# Editing a nanobody against a YdhG-like domain-containing protein

Our target was a YdhG-like domain-containing protein from Paracoccaceae.

Target sequence: MKAVFATYPVAAQAKFNALREVIFEEAARLEVGALHETLKWGEPAYLTPKSKAGSTIRMAWKEKFPNQCTLFFNCNTDLVERMREAFPSEFHYSGNRAVSLDLATDVPEFPTRALMAMALTYHRNRAAQ

Starting nanobody, numbered sequentially rather than by an antibody scheme: QVQLQESGGGLVQAGGSLRLSCAASGYTFSNAEFGWYRQAPGKEREFVAAIRDGPTNNYADSVKGRFTISRDNAKNTVYLQMNSLKPEDTAVYYCAALSVTGFGVELYWGQGTQVTVSS

Folding the sequences together gives this model.
């Protein structure tokens, strides 16, 4: 994990560490069990394999888009759609799977916590309904 | 289900103060996070302040030092104290709640309360 982060620019590393902290904080608060931090296609990914509560969160910095950090979600979820409607100006949205943040601005804490919390409990919440 | 009702909006002269309230009903919150957003005519909704169970509140740069978010868990109410109001603070103010359910989280919005700051 640290080896992948070291390949990113310093500003991207800082953004990634801030987002990672939110993922772990929300996972603990929502009691979704131990997170599995791994790589998918060479990119950091966060799963809830024991609880099966959440949908996968993947994070990447891409050279093609050097000034932003992108979160990826399963396109079969409604997460990106819900976030675009609720918080249209805090993130950049692409399709139904991508949420991007500018590296130059602070993480928007309330919308970011909402996004991570909904992703980490996505399947548990739907199963209860 | 959660319902949020804002109150305390109105017309105030620049430099004045208002206190907004957001009453939550439908169940008693635990570990819920609340936020205030605002939307001026012709603009996107923008962040103002957020509070959760913890020592740190968050504020937009444009309101730091002037606005204070607080909560009264016994009354299930969140407040936004707005001091030193400016005409650019004119907007509809919305309460938001990120509420923990038994299984996940849900995001709720209030209907909004108008704040108008005259010069």
């Amino acid at each position: 994990m640290k080896a992948v982060f070291a390949t990113y620019p310093v500003a991207a590393q800082a953004k990634f560490n801030a987002l990672r902290e939110v993922i772990f904080e929300e996972a603990a608060r929502l009691e979704v069990g131990a997170l599995h931090e791994t790589l998918k296609w060479g990119e950091p990914a966060y799963l809830t394999p024991k609880s099966k509560a959440g949908s996968t969160i993947r994070m990447a910095w891409k050279e093609k888009f050097p000034n932003q950090c992108t979160l990826f979600f399963n396109c079969n979820t409604d997460l990106v759609e819900r976030m675009r409607e609720a918080f249209p100006s805090e993130f950049h949205y692409s399709g139904n799977r991508a949420v991007s943040l500018d590296l130059a601005t602070d993480v928007p804490e309330f919308p970011t916590r909402a996004l991570m919390a909904m992703a980490l409990t996505y399947h548990r919440n739907r199963a209860a309904q | 289900q959660v319902q949020l009702q804002e109150s305390g909006g109105g017309l105030v002269q620049a430099g004045g103060s208002l206190r907004l309230s957001c009453a939550a009903s439908g169940y008693t919150f635990s570990n819920a996070e609340f936020g205030w957003y605002r939307q001026a005519p012709g603009k996107e909704r923008e962040f103002v302040a957020a509070i959760r169970d913890g020592p740190t509140n968050n504020y937009a740069d444009s309101v730091k030092g002037r606005f204070t978010i607080s909560r009264d868990n016994a009354k299930n109410t969140v407040y936004l104290q707005m001091n030193s109001l400016k005409p650019e603070d004119t907007a509809v103010y919305y309460c938001a709640a990120l509420s923990v359910t038994g299984f996940g989280v849900e995001l709720y919005w209030g209907q909004g309360t108008q704040v108008t700051v005259s010069s």

Every structure and outcome here was predicted by computation, and none was measured.

## The CDR loops and the target's helices

We began with Gly35Tyr in the binder's CDR1 and Gly104Asn and Val105Trp in CDR3. Predicted binding was greatly reduced. Both glycines had only grazed the target, while Val105 had rested against target Leu30, Ala117 and Met118. The variant could not be placed reliably. Three larger side chains may have crowded the interface, but we could not blame any one of them.

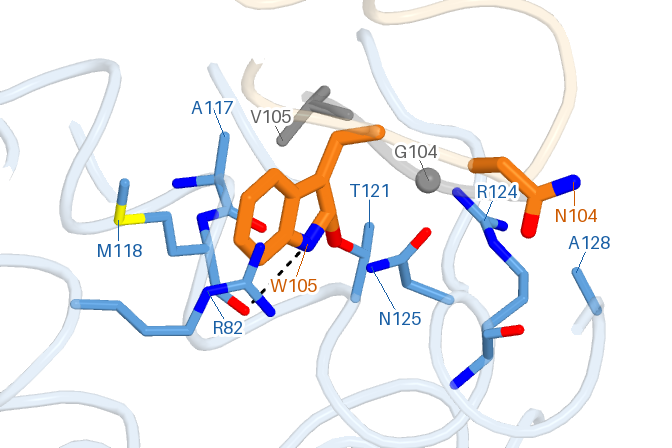
Val105Trp and Gly104Asn near target Met118, Thr121 and Arg124, with old side chains in gray, new ones in orange and target residues in blue. Throughout, dashed lines are the polar contacts of just the one model drawn; the discussion ignores those that don't recur across predictions.

Back on the starting sequence, Glu33Asp, Ala50Leu and Leu98Ile changed one residue in each CDR, and the modelled interaction got much weaker. All three original residues had touched target Phe110, and Glu33 had also formed a salt bridge with target Arg113. No dependable arrangement emerged, so a poorer fit around Phe110 remained only an inference.

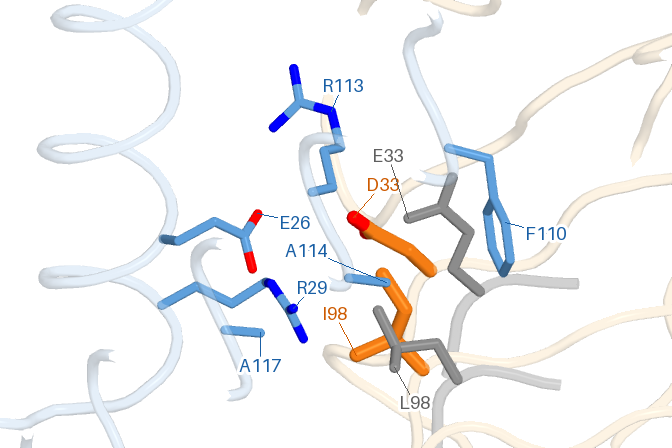
Leu98Ile and Glu33Asp beside target Phe110, Arg113 and Ala114.

Next came Asn58Arg, alone in CDR2, and predicted binding fell sharply. The asparagine had hydrogen-bonded to target Glu109 and Arg113, suiting a spot where opposite charges met. A long, positive arginine may have been repelled by Arg113, although the resulting complex was too uncertain to show this.

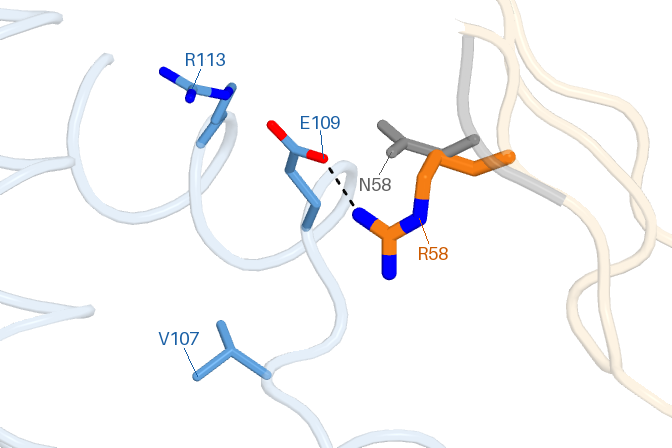
Asn58Arg with target Val107, Glu109 and Arg113.

What about adding a single carbon? With Val105Ile in CDR3, the modelled interaction got weaker. Isoleucine touched target Leu30, Ala117 and Met118 just as valine had, so the contacts did not explain the loss. Perhaps this hydrophobic patch had little room to spare.

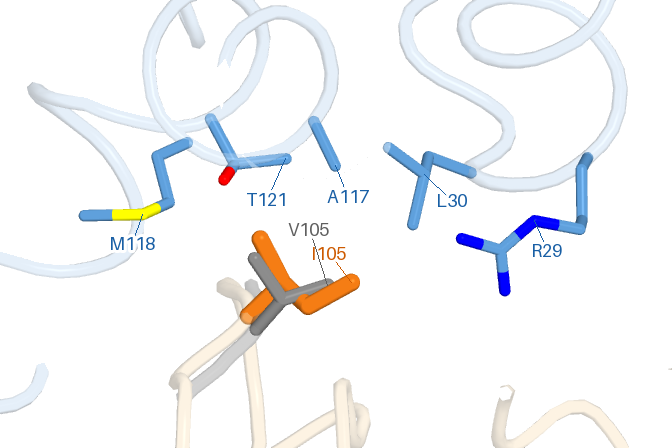
Val105Ile with target Leu30, Ala117 and Met118.

Ala50Gln, in CDR2, reduced predicted binding. Alanine had simply sat against target Phe110. Glutamine kept that contact, hydrogen-bonded to the same residue's backbone and reached target Glu109. Meanwhile, binder Arg52 traded its salt bridge with target Glu26 for one with Glu109 and stopped leaning on target Arg113. The disturbance to neighbours may have cost more than the new contacts were worth.

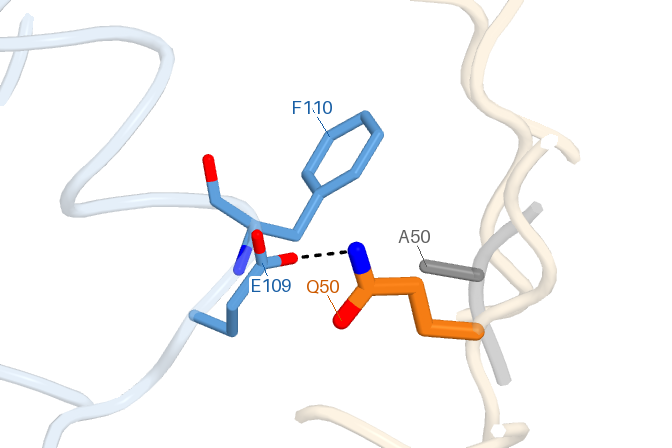
Ala50Gln next to target Glu109 and Phe110.

## Around target Glu26, Arg29 and Arg113

The starting sequence was still our working design when Glu33His in CDR1 was paired with Leu107Val in CDR3. The modelled interaction became far weaker, with no trustworthy placement of the binder. The edits removed the acid that had paired with target Arg113 and shortened a side chain that had touched target Phe87 and Phe110. Either loss could have mattered.

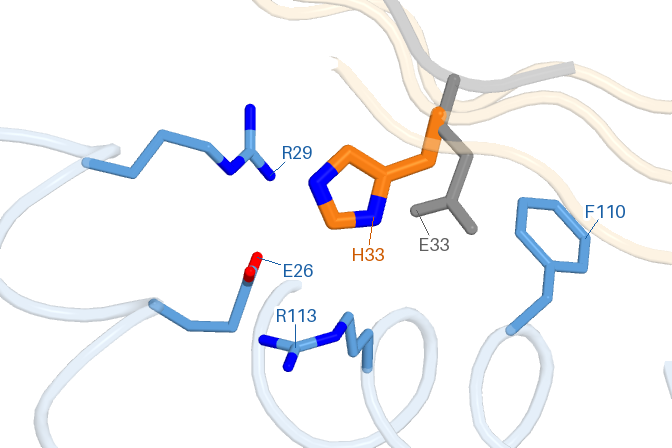
Glu33His among target Glu26, Arg29, Phe110 and Arg113.

Asn31Asp, Glu33Lys and Gly35Tyr, all in CDR1, greatly reduced predicted binding. Asn31 had only brushed target Arg29, and Gly35 target Phe110. Lysine reversed the charge that had faced target Arg113, and tyrosine added bulk where there had been no side chain. Repulsion and crowding were both plausible, but there was no reliable structure to check them against.

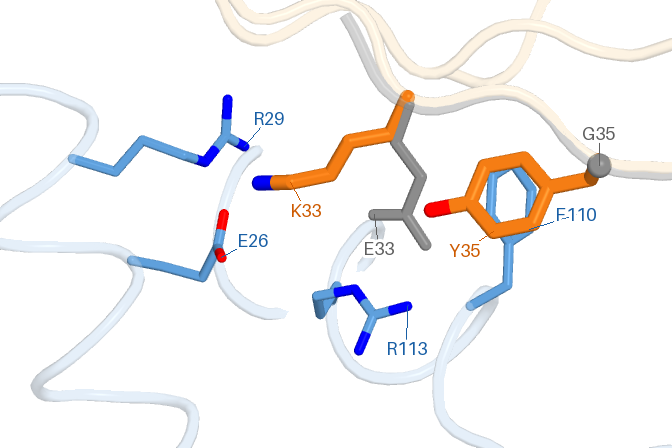
Glu33Lys and Gly35Tyr, overlaid on the earlier design's pose, near target Phe110 and Arg113.

With Asn31Glu in CDR1 and Arg52Asp in CDR2, the modelled interaction weakened steeply. Binder Arg52 had occupied a mixed environment, bridging to target Glu26 while lying near the positive Arg29 and Arg113. An acid might have suited those arginines, but aspartate also gave up the bridge and the long side chain that had lain against Arg113. The binder's position became uncertain, and the two edits could not be separated.

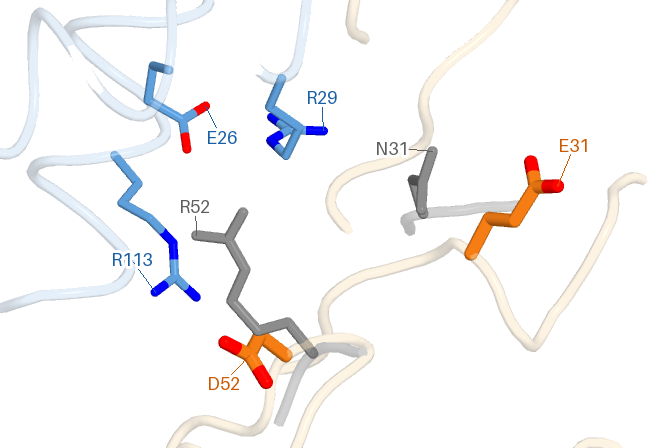
Arg52Asp and Asn31Glu with target Glu26, Arg29 and Arg113.

## CDR3, the Arg124 loop and the Phe110 helix

Val100Ser and Phe103Tyr came together in CDR3, and predicted binding improved. Valine had touched target Leu30, whereas serine found no lasting partner. Tyrosine preserved phenylalanine's contacts with target Arg124 and Ala128, including a backbone hydrogen bond to Arg124. Elsewhere, binder Arg52 now bridged to target Glu25, and binder Val105 left Leu30. More polar side chains may have suited a partly exposed loop, but the contacts gave no clear explanation. Both edits entered the working design.

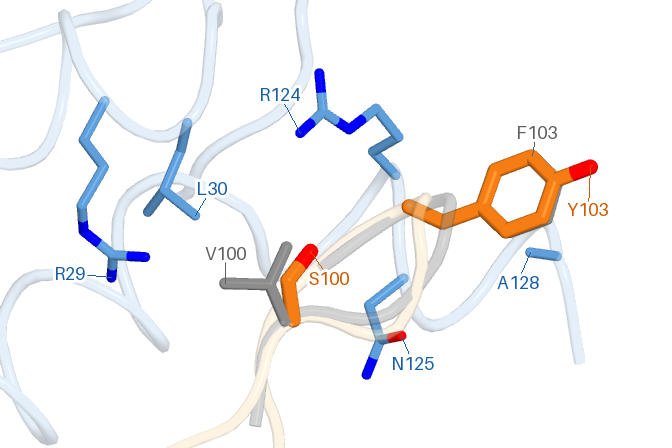
Phe103Tyr and Val100Ser with target Leu30, Arg124 and Ala128.

On that background, Glu33Val in CDR1 made the modelled interaction weaker. Valine still touched target Phe110 but could not replace the salt bridge to target Arg113, and binder Arg45 and Asn58 lost hydrogen bonds. Gains elsewhere did not compensate, which suggested that position 33 needed to offer more than hydrophobic contact.

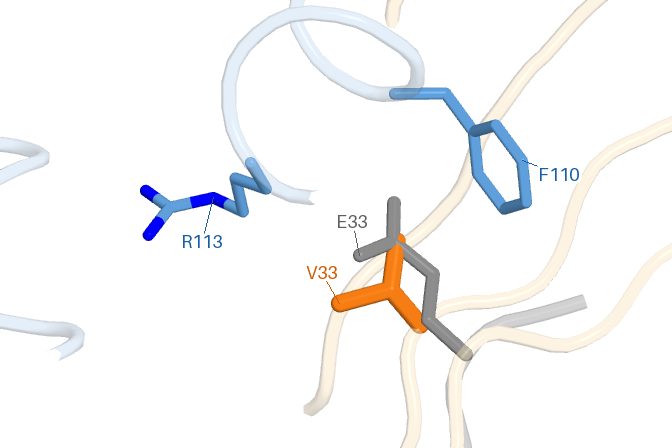
Glu33Val beside target Phe110 and Arg113.

The next variant combined Arg52Lys in CDR2 with Leu98Met and Tyr103Glu in CDR3. Predicted binding was much reduced. Lysine bridged to target Glu109 instead of Glu25 and no longer rested on Arg113, though it stayed near that like charge. Methionine and glutamate kept their predecessors' partners, while binder Val105 shifted from target Met118 to Leu30. Losing the ring at 103 may have contributed, but these modest contact changes did not account for so large a drop.

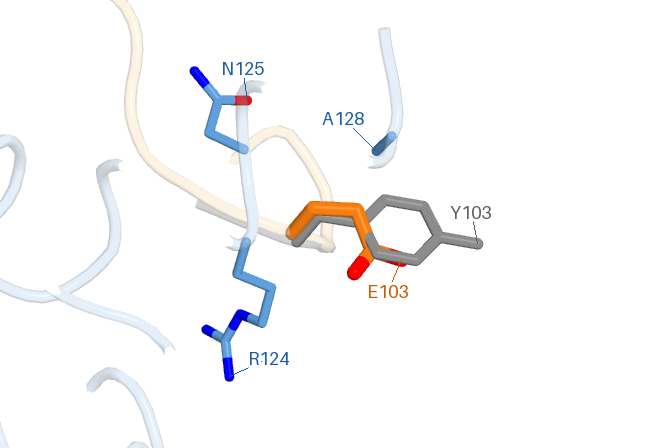
Tyr103Glu with target Arg124, Asn125 and Ala128.

Ala97Tyr, Leu98Gln and Gly104Thr, all within CDR3, left the modelled interaction far weaker. Leu98 had nestled against target Phe110, Arg113 and Ala114, while the two small residues had made only glancing contact. No convincing complex was found. A polar group at a hydrophobic contact, or extra bulk in the loop, could have been responsible, and the working design stayed as it was.

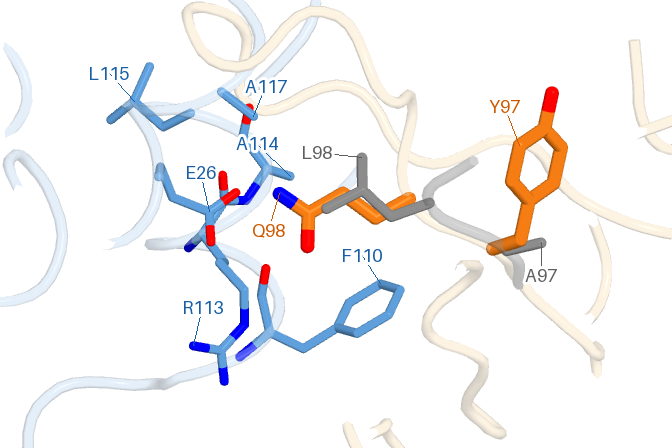
Leu98Gln and Ala97Tyr, overlaid on the earlier design's pose, near target Phe110, Arg113 and Ala114.

## From target Glu109 across to Asn125 and Phe87

Then came Arg52Tyr, alone in CDR2, and the modelled interaction got stronger. Arginine had bridged to target Glu25 but sat close to the positive Arg29 and Arg113. Tyrosine lay against target Glu109, Phe110 and Arg113 and hydrogen-bonded to the Phe110 backbone, while binder Asn31 and Glu33 gained contacts with target Arg29. A neutral ring probably relieved repulsion while offering a broad surface that neither aspartate nor lysine could supply. Tyr52 was carried forward.

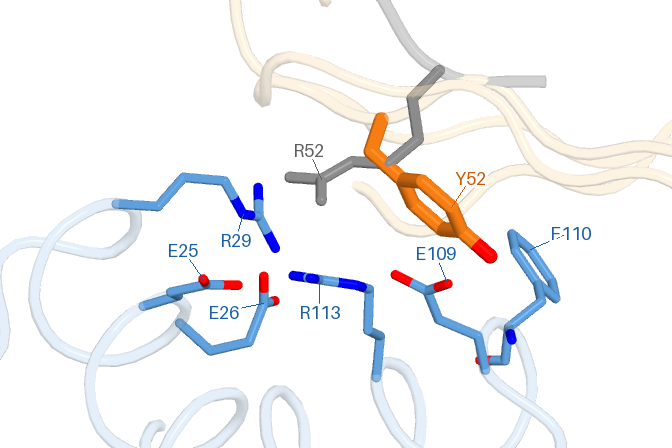
Arg52Tyr among target Arg29, Glu109, Phe110 and Arg113.

Tyr103Val, in CDR3, sharply reduced predicted binding. In the working design, the tyrosine now rested on target Asn125 and Gln129. Valine contacted target Arg124 and Ala128 instead, and binder Val105 lost its backbone hydrogen bond to target Thr121, amid other gains and losses. Since this edit came alone, it gave us better grounds to infer that a large aromatic side chain helped seat the loop.

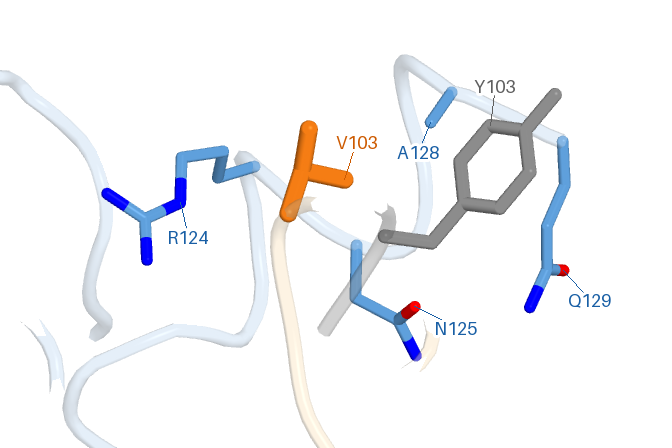
Tyr103Val with target Arg124, Asn125, Ala128 and Gln129.

Glu33His in CDR1 was then combined with Gly102Glu and Leu107Val in CDR3, and predicted binding improved. Glu33 had bridged to target Arg29 and Arg113 but lain near the negative Glu26. Histidine hydrogen-bonded to Glu26 and Arg29 and touched both arginines, plausibly easing that repulsion. Binder Glu102 made a backbone hydrogen bond to target Asn125, which glycine had only skimmed. Binder Val107 kept contact with target Phe87 and exchanged Phe110 for Ala86, and binder Ser100 gained a hydrogen bond to target Arg124.

All three edits were kept. You may recall that Glu33His and Leu107Val had greatly reduced predicted binding on the starting sequence. The difference could have come from Gly102Glu, from the edits adopted in between, or from both.

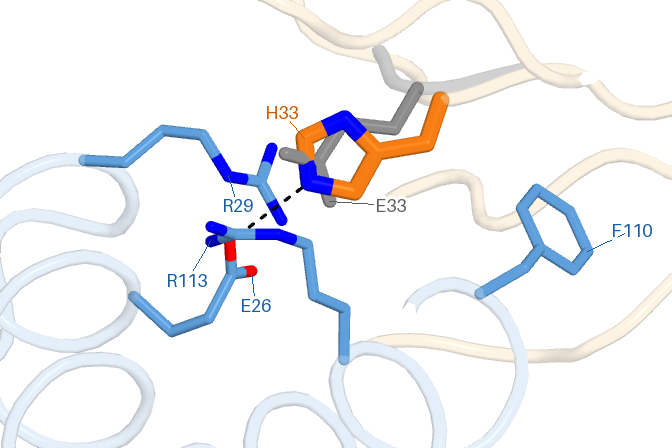
Glu33His with target Glu26, Arg29, Phe110 and Arg113.

## The whole interface

That variant was the best overall, with predicted binding greatly improved over the start. It carried Glu33His, Arg52Tyr, Val100Ser, Gly102Glu, Phe103Tyr and Leu107Val.

Final sequence: QVQLQESGGGLVQAGGSLRLSCAASGYTFSNAHFGWYRQAPGKEREFVAAIYDGPTNNYADSVKGRFTISRDNAKNTVYLQMNSLKPEDTAVYYCAALSSTEYGVEVYWGQGTQVTVSS

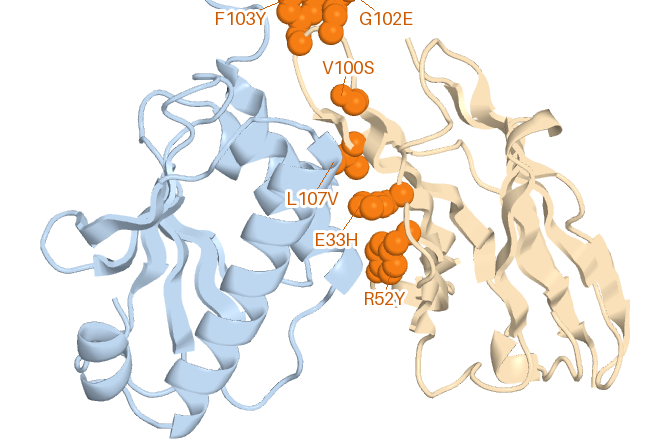
The final complex, with the target in pale blue, the binder in pale orange and side chains that differ from the start as orange spheres.

So what did this target want from a binder? The predictions favored a close hydrophobic fit around target Phe110 and Phe87, supplied by binder Tyr37, Ala50, Tyr52, Ala96, Leu98, Val107 and Trp109. Alanine was preferred to glutamine at binder position 50, and valine to isoleucine at 105, facing target Leu30, Ala117 and Met118.

Against the mixed charges of target Glu26, Arg29, Glu109 and Arg113, they favored hydrogen-bonding side chains with little or no charge: binder Tyr52, Asn58 and, in the final combination, His33. Near target Arg124 and Asn125, they favored an aromatic residue at binder position 103 and accepted polar ones at 100 and 102. Binder Glu106 supplied a salt bridge to target Arg82, though no edit tested it.

On the binder, the predictions argued against arginine at 58 and valine at 33 or 103. Larger residues in place of Gly35 or Gly104, and any replacement of Leu98, also looked worth avoiding, though those edits were only ever tried alongside others.